# Nanobody substitutions against a WXG100 family protein

The target is a WXG100 family type VII secretion target from Mycobacteriaceae.

Target sequence: MATSISAVEASQPARLVSAAADVGAMASQLDHLITTQRESIAELRDGWTGGAADAAIARGEQNLAVQEALRDKLHALQGVLASGGGQLNSARTALLDMVGDLRGQGWEISDDGVTTPPPNLSEAFRSVPQAYTLLIQRLLETYDVIDDETAHTFPIFEPGG

Starting nanobody, numbered sequentially along the chain: QVQLQESGGGSVQAGGSLKLSCAASGRTSSILLMGWFRQAPGQDREFVATISWEGGTNYADSVKGRFTISRDNAKNTGYLQMNSLKPEDTAVYYCAALLIASGRRLEDAVYWGQGTQVTVSS

Structure prediction before any mutation:
Amino acid sequence: MATSISAVEASQPARLVSAAADVGAMASQLDHLITTQRESIAELRDGWTGGAADAAIARGEQNLAVQEALRDKLHALQGVLASGGGQLNSARTALLDMVGDLRGQGWEISDDGVTTPPPNLSEAFRSVPQAYTLLIQRLLETYDVIDDETAHTFPIFEPGG
Amino acid sequence: QVQLQESGGGSVQAGGSLKLSCAASGRTSSILLMGWFRQAPGQDREFVATISWEGGTNYADSVKGRFTISRDNAKNTGYLQMNSLKPEDTAVYYCAALLIASGRRLEDAVYWGQGTQVTVSS
């Protein structure tokens, strides 16, 4: 359950942002197809009458409604991936920059965020290790919350229509 | 960078009370700790108290039970309530803020106020 520094370091939230772009492109392609089909139905409506024409138009309009719902879900997914990926990337950068900076100055930092200062830390700084431990652990907790929210935000697909 | 402005110093009789304030301005979102130090004439600067961003406190033994540190994160202000003051508490009191180091040494991430005089008469 608890996210670790090594797990955050191994993560690639920038890929979620890239996936958002791909999903956006799919939504745009579907929108183009919907537009083309809507034009075809309008042409059919202008040039064909009778019971068979009415049934064909109604079926086409029903199929378009399903496609429009899918396009809308793809746009929602795009938004979740872009927002969640961006937030995760920002949190990852903040955490790893802080950890790397402290380690470069001789601090030891466990994978769950517990800090140990370098030797000869002045007594004036005696509160600093606990303050950094709490901050790092809060950043790990924040990353975990964002990751969980991103994973669970896509709406459940409604049964067919 | 942050700037620190102390206030609340002055003269009191032994047994009296004072409340010091330290208002922080500038890049205050990076403040990890706020604290108070004091320096009497001819002596080194001495730790008094610190408070972390989550509210954890530490006190020097000489002030435990008499001084209380607190902070208001919304106002970026720290406070030191000093009760049961003794002549030995006479000093210039300095507010300090430690920012997240971001590649600097800890010493270079500490910002100090200009100090406020506290004088306790016997």

All structures and binding outcomes here come from computation, and none has been measured.

1. The first candidate gives the binder tyrosine in place of Leu33 and valine in place of Gly103. Predicted outcome: loss of affinity against the starting design, which is kept. Leu33 in CDR1 rests on target Ser127, Val128 and Ala131, and the backbone of Gly103 in CDR3 hydrogen-bonds to target Asp101. The variant has no reliable pose, so crowding by the larger side chains is only a possibility.

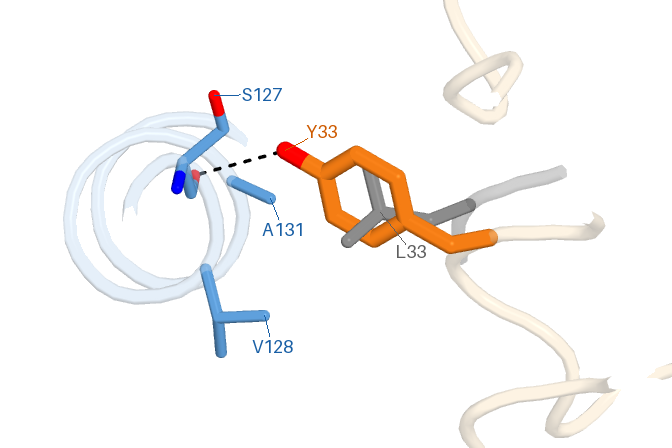
Tyrosine in place of Leu33, with the old side chain gray, the new one orange, and target Ser127, Val128 and Ala131 blue. These views use one predicted model apiece and draw its polar contacts as dashes; the discussion ignores those that don't recur across predictions.

2. With threonine in place of Ser52, lysine in place of Leu98 and valine in place of Ala101, the binder's modelled grip tightens. Ser52 in CDR2 only grazes target Ala131, whereas Thr52, with its extra methyl group, packs against both Ser127 and Ala131. In CDR3, Lys98 trades packing on target Val128 for light contact with Phe125 and Tyr132, and Val101 loses alanine's backbone hydrogen bond to target Tyr132. The contacts point toward threonine, but its effect is not isolated. All three substitutions carry forward.

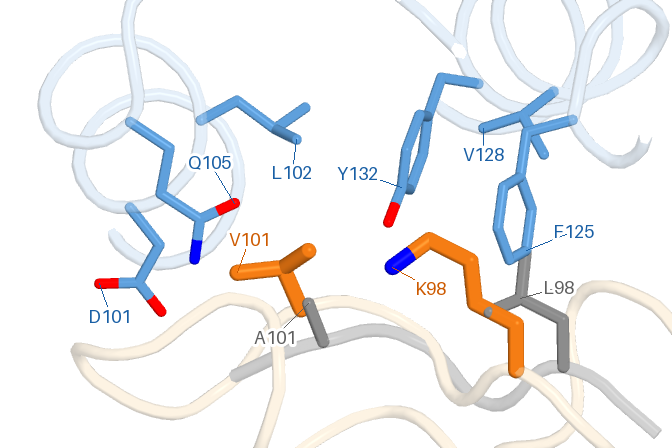
Valine in place of Ala101 and lysine in place of Leu98, with target Asp101, Phe125, Val128 and Tyr132.

3. Probably, leucine in place of Trp53, serine in place of Thr57 and asparagine in place of Ser102 leave the binder holding less tightly than the best design so far. Trp53 lies against target Leu134, Leu135 and Arg138, while the other two positions make only marginal contact. Losing the broad indole ring is a plausible cause, though the variant cannot be placed with confidence. The substitutions are dropped.

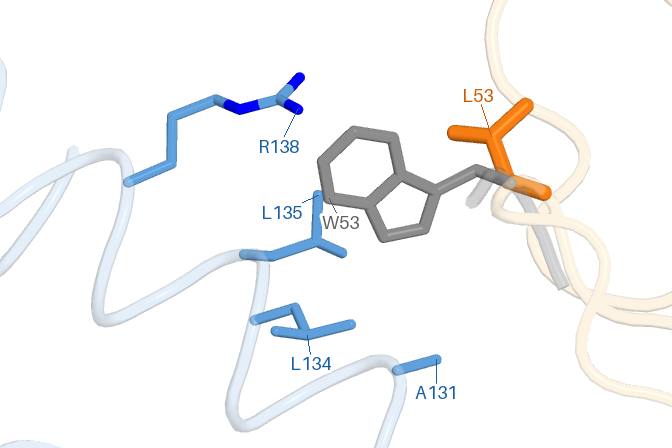
Leucine in place of Trp53, with target Ala131, Leu134, Leu135 and Arg138.

4. The candidate assessed here has isoleucine in place of Lys98 and lysine in place of Arg105, and its predicted binding is on par with the best design so far. Ile98 replaces lysine's light contacts with packing on target Phe125 and Val128, and Lys105 brushes target Gln105 as arginine does. Elsewhere, binder Phe47 shifts from target Glu123 and Ala124 to Arg126, and binder Glu54 loses its packing on target Leu134. Gains and losses may cancel, and neither substitution is kept.

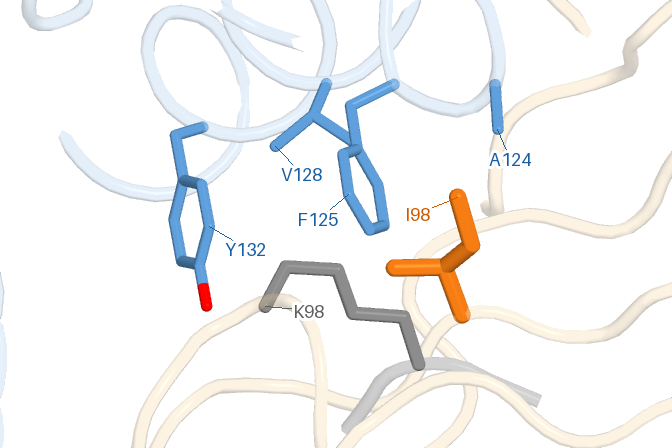
Isoleucine in place of Lys98, with target Ala124, Phe125, Val128 and Tyr132.

5. Putting tryptophan in place of Leu32, valine in place of Leu99 and glutamate in place of Arg105 is likely a large setback. Leu32 sits among target Val128, Ala131 and Tyr132, where tryptophan may be too bulky. Binder Leu99 and Arg105 only skim target Tyr132 and Gln105, respectively. No dependable pose is available to test that reading, and the candidate is set aside.

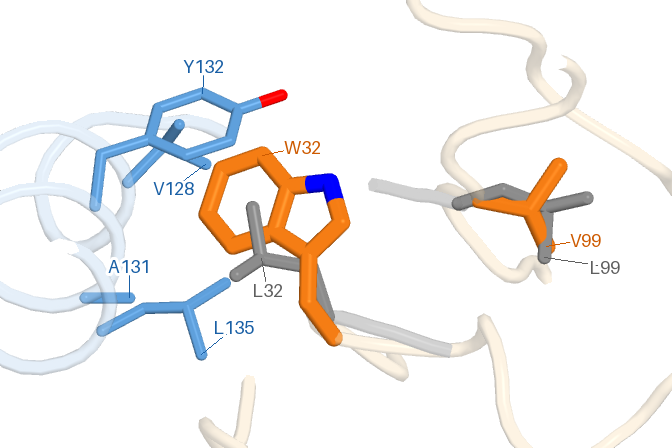
Tryptophan in place of Leu32 and valine in place of Leu99, laid onto the earlier design's pose, with target Val128, Ala131, Tyr132 and Leu135.

6. This candidate has lysine in place of Val101. Predicted outcome: gain of affinity. Valine has no steady partner, whereas lysine just reaches target Asp101, suggesting an attraction between opposite charges. The benefit may also be indirect: binder Asn58 gains packing and a hydrogen bond with target Arg126, and the backbone of binder Ile100 now hydrogen-bonds to target Tyr132. Lys101 carries forward.

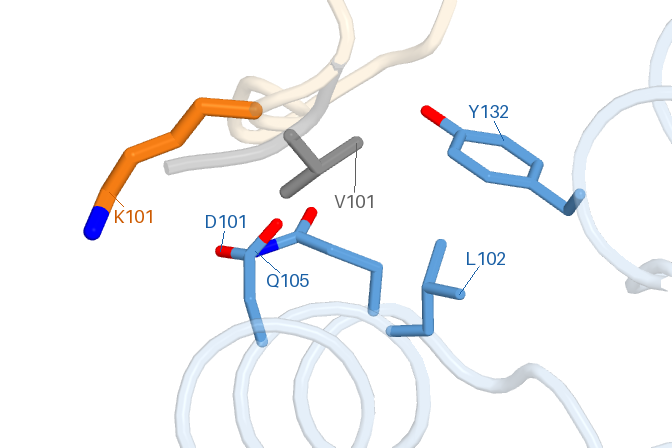
Lysine in place of Val101, with target Asp101, Leu102, Gln105 and Tyr132.

7. With glutamate in place of Trp53 and leucine in place of Gly103, the computed grip loosens sharply. Trp53 hydrogen-bonds to the backbone of target Ala131 and covers Leu134, Leu135 and Arg138, a largely nonpolar surface that a carboxylate should suit poorly. The Gly103 backbone bonds to target Gln105 and may need glycine's flexibility to do so. Either change could explain the lack of a reliable pose, and both are dropped.

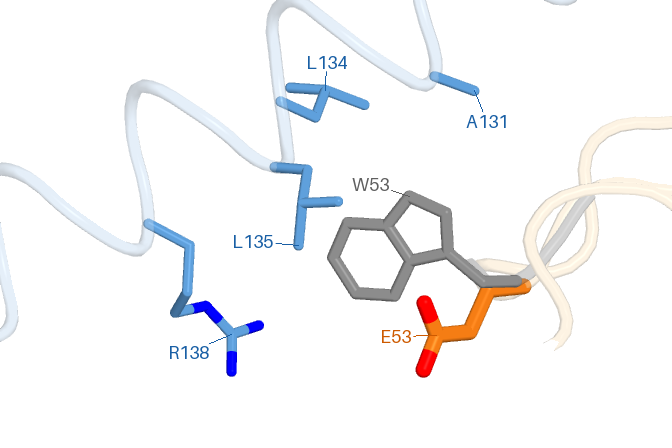
Glutamate in place of Trp53, laid onto the earlier design's pose, with target Ala131, Leu134, Leu135 and Arg138.

8. Arginine in place of Leu32 and lysine in place of Arg104 are expected to leave the binder holding far less tightly. Arg32 would bring a charge into leucine's seat on target Val128, Ala131 and Tyr132. That seems more disruptive than exchanging positive residues at binder position 104, which only grazes target Gln105, but the variant's placement is too uncertain to tell. Neither is kept.

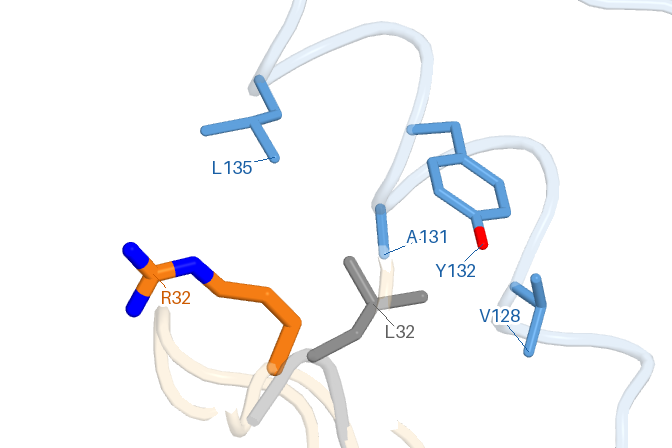
Arginine in place of Leu32, laid onto the earlier design's pose, with target Val128, Ala131, Tyr132 and Leu135.

9. Here the candidate has tyrosine in place of Glu54, phenylalanine in place of Tyr59 and glutamine in place of Leu106, and its modelled binding is far weaker than that of the best design so far. Beforehand, Glu54 rests on target Leu134, Tyr59 skims target Glu123 and Arg126, and Leu106 packs against target Leu121 and Phe125. A polar amide may serve that last patch badly, or Tyr54 may crowd the helix. No trustworthy pose emerges, and all three are dropped.

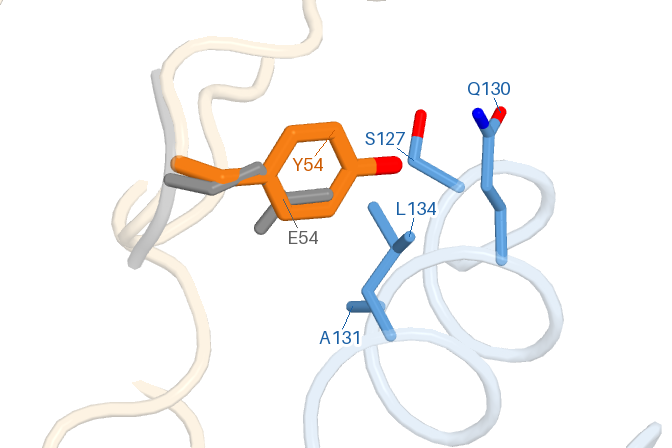
Tyrosine in place of Glu54, with target Ser127, Gln130, Ala131 and Leu134.

10. Methionine in place of Leu32, together with asparagine in place of Glu54, is likely an improvement. Flexible, nonpolar Met32 keeps leucine's contacts with target Val128, Ala131 and Tyr132. The shorter, neutral Asn54 keeps target Leu134 and adds Ala131. Nearby, binder Leu33 gains target Phe125, and binder Thr50 packs against target Ala124 and hydrogen-bonds to its backbone, although binder Asn58 loses some contact. The pair may let the loops settle closer to the target, and both carry forward.

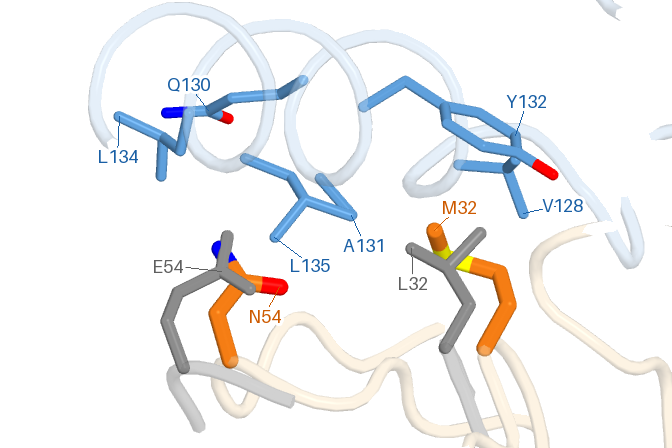
Methionine in place of Leu32 and asparagine in place of Glu54, with target Val128, Ala131, Tyr132 and Leu134.

11. This candidate has valine in place of Met32, phenylalanine in place of Leu33 and valine in place of Thr52. Predicted outcome: a large loss of affinity. The three replaced residues all press on target Val128, so reshaping them together may spoil a closely fitted cluster. Val52 also lacks threonine's hydroxyl beside target Ser127. The variant finds no convincing position on the target and is discarded.

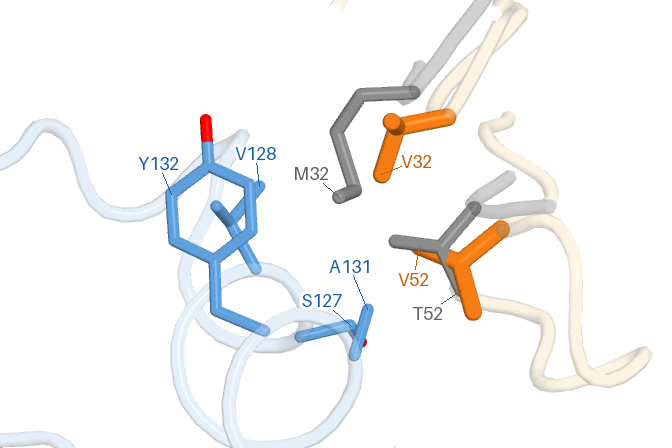
Valine in place of both Met32 and Thr52, with target Ser127, Val128, Ala131 and Tyr132.

12. With proline in place of Leu106, the predicted grip loosens. Leucine packs against target Phe125, while proline leaves that ring and only brushes target Gln105 and Trp107. Hydrogen bonds from binder Asn58 to target Ser127 and from the binder's Gly103 backbone to target Asp101 also disappear. Proline probably lacks the reach and may distort CDR3, so Leu106 stays.

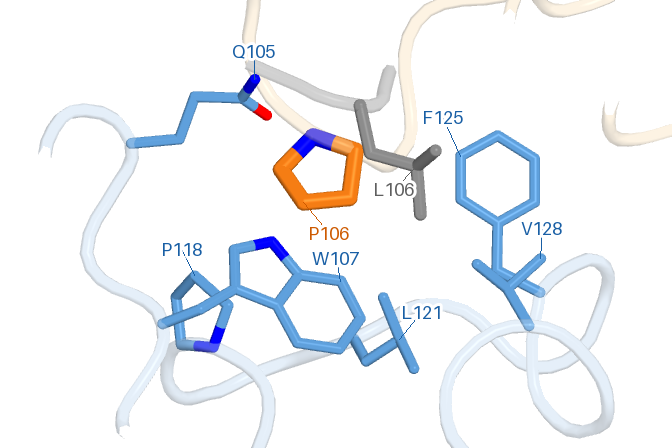
Proline in place of Leu106, with target Gln105, Trp107, Leu121 and Phe125.

13. Probably, glutamine in place of Leu33, aspartate in place of Tyr59 and tyrosine in place of Ile100 leave the binder holding far less tightly. Leu33 lies on target Phe125 and Val128, and Ile100 packs against target Leu135 while its backbone hydrogen-bonds to Tyr132. Binder Tyr59 hardly reaches target Glu123. Added polarity at 33, charge at 59 or bulk at 100 could each do harm, and there is no reliable pose to consult. None is kept.

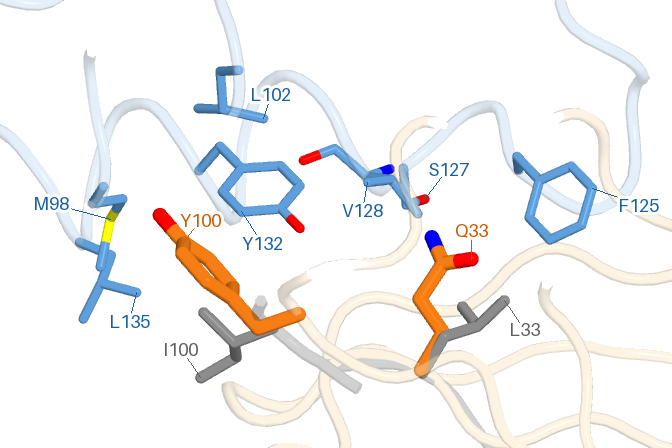
Tyrosine in place of Ile100 and glutamine in place of Leu33, laid onto the earlier design's pose, with target Met98, Phe125, Val128, Tyr132 and Leu135.

14. The candidate assessed here has aspartate in place of Tyr59 and proline in place of Ile100, and its computed binding is far weaker than that of the best design so far. Proline constrains the backbone and has no amide hydrogen, which could undo isoleucine's bond to target Tyr132 and its packing on Leu135. However, Asp59, shared with the previous candidate, might be repelled by target Glu123. The pose is again uncertain, and both are dropped.

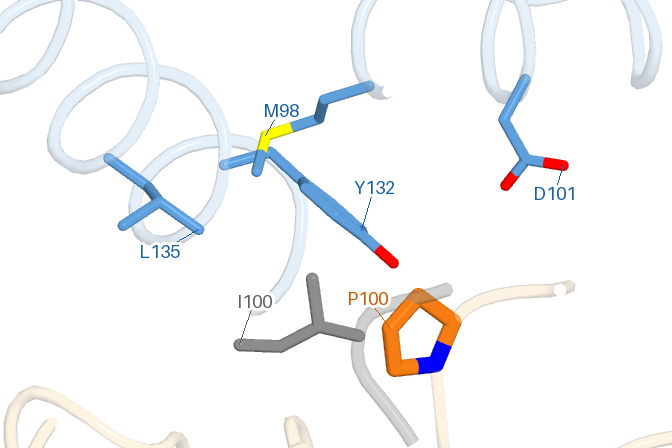
Proline in place of Ile100, laid onto the earlier design's pose, with target Met98, Asp101, Tyr132 and Leu135.

15. Valine in place of Lys101, together with leucine in place of Val110, is likely an improvement. Lys101 packs only on target Asp101, while Val101 also meets target Met98, as binder Ile100 now does. The longer Leu110 turns a glancing contact with target Phe125 into real packing. Since lysine outperforms valine in candidate 6, the gain may come from Leu110 or from valine's changed surroundings. Both substitutions carry forward.

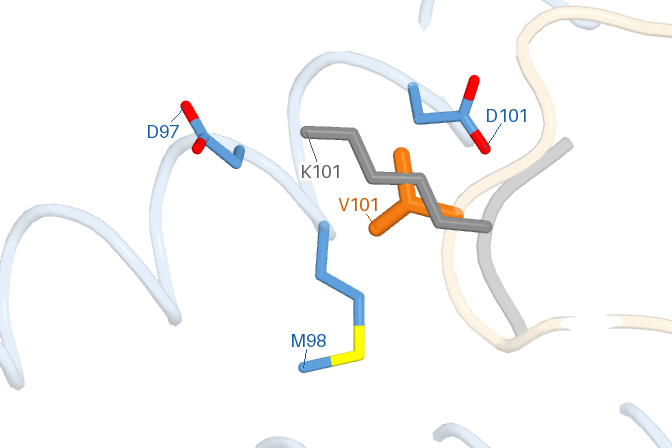
Valine in place of Lys101, with target Asp97, Met98 and Asp101.

16. This candidate has serine in place of Thr52, valine in place of Leu99 and leucine in place of Arg104. Predicted outcome: a large loss of affinity. Serine removes a methyl group from a side chain seated on target Ser127, Val128 and Ala131. Leu99 only skims target Tyr132, as Arg104 does target Asp101 and Gln105, but both could help shape CDR3. The variant cannot be placed reliably and is set aside.

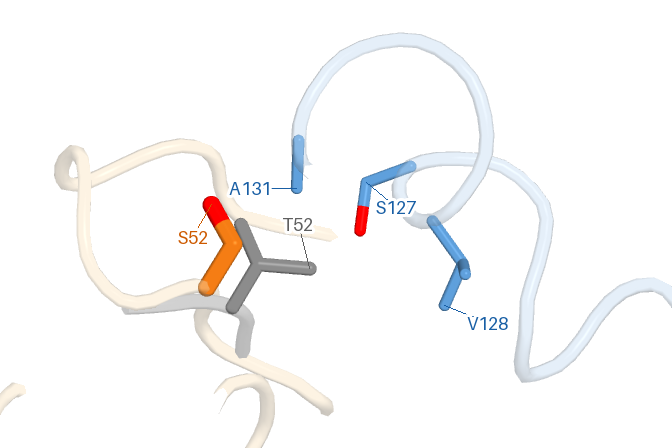
Serine in place of Thr52, with target Ser127, Val128 and Ala131.

17. With isoleucine in place of Thr52 and arginine in place of Leu99, the modelled grip loosens greatly. Ile52 keeps target Ser127 and Ala131 but loses Val128, and Arg99 gives up leucine's faint contact with target Tyr132. Binder Trp53 and Asn58 lose their hydrogen bonds to target Ala131 and Ser127, respectively. The larger isoleucine may displace CDR2, though arginine may also contribute. Neither is kept.

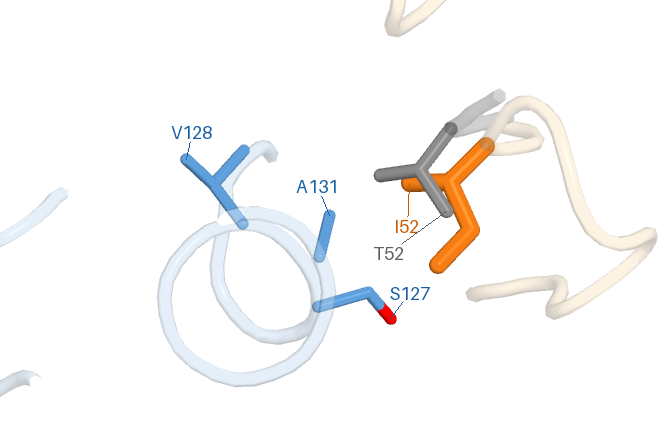
Isoleucine in place of Thr52, with target Ser127, Val128 and Ala131.

18. Tyrosine in place of Met32 and serine in place of Arg105 are expected to leave the binder holding far less tightly. Met32 fits against target Ala131 and Tyr132, where a rigid ring may not, and the Arg105 backbone hydrogen-bonds to target Gln105. As in candidate 5, both positions change and no dependable pose results, so the cause stays open. Both substitutions are dropped.

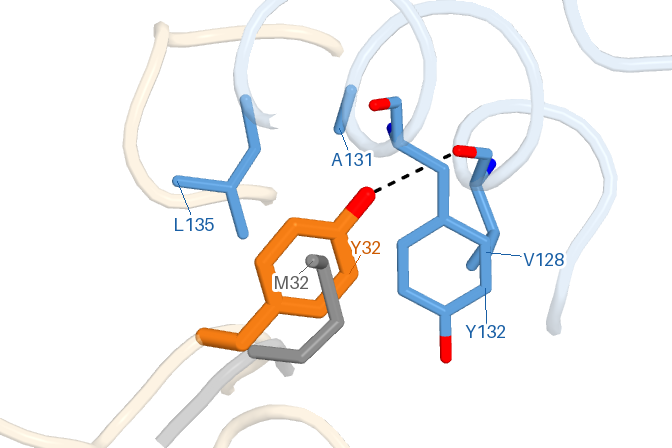
Tyrosine in place of Met32, with target Val128, Ala131, Tyr132 and Leu135.

The best design overall is candidate 15, which differs from the start by Met32, Thr52, Asn54, Lys98, Val101 and Leu110. It is predicted to bind far better than the starting nanobody, with moderate confidence in the modelled interface.

Final sequence: QVQLQESGGGSVQAGGSLKLSCAASGRTSSIMLMGWFRQAPGQDREFVATITWNGGTNYADSVKGRFTISRDNAKNTGYLQMNSLKPEDTAVYYCAAKLIVSGRRLEDALYWGQGTQVTVSS

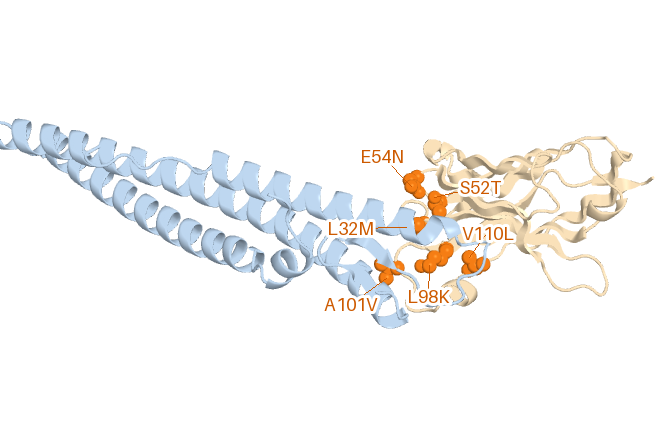
The whole final complex, with the target pale blue, the binder pale orange and the side chains that differ from the start as orange spheres.

The predictions favor a close, mostly nonpolar fit along the target helix from Ser127 to Arg138. On the binder, that means a flexible nonpolar residue such as methionine at 32, threonine at 52, the broad ring of Trp53 and a small neutral residue such as asparagine at 54. Binder Thr50 and Asn58 add hydrogen bonds to target Ala124 and Ser127.

They also favor surrounding target Phe125 with binder leucines at 33, 106 and 110, and keeping Ile100 against target Met98 and Leu135, with the CDR3 backbone free to hydrogen-bond to target Asp101, Gln105 and Tyr132. Binder position 98 appears to accept lysine or isoleucine, and position 101 lysine or valine depending on context.

The clearest thing to avoid is proline at binder position 106, which is tested alone. Other warnings come from combined substitutions and are less certain: aromatic, charged or shorter residues at 32, aromatic or polar ones at 33, aspartate at 59, and replacements for Thr52, Trp53, Leu99, Ile100 or Gly103.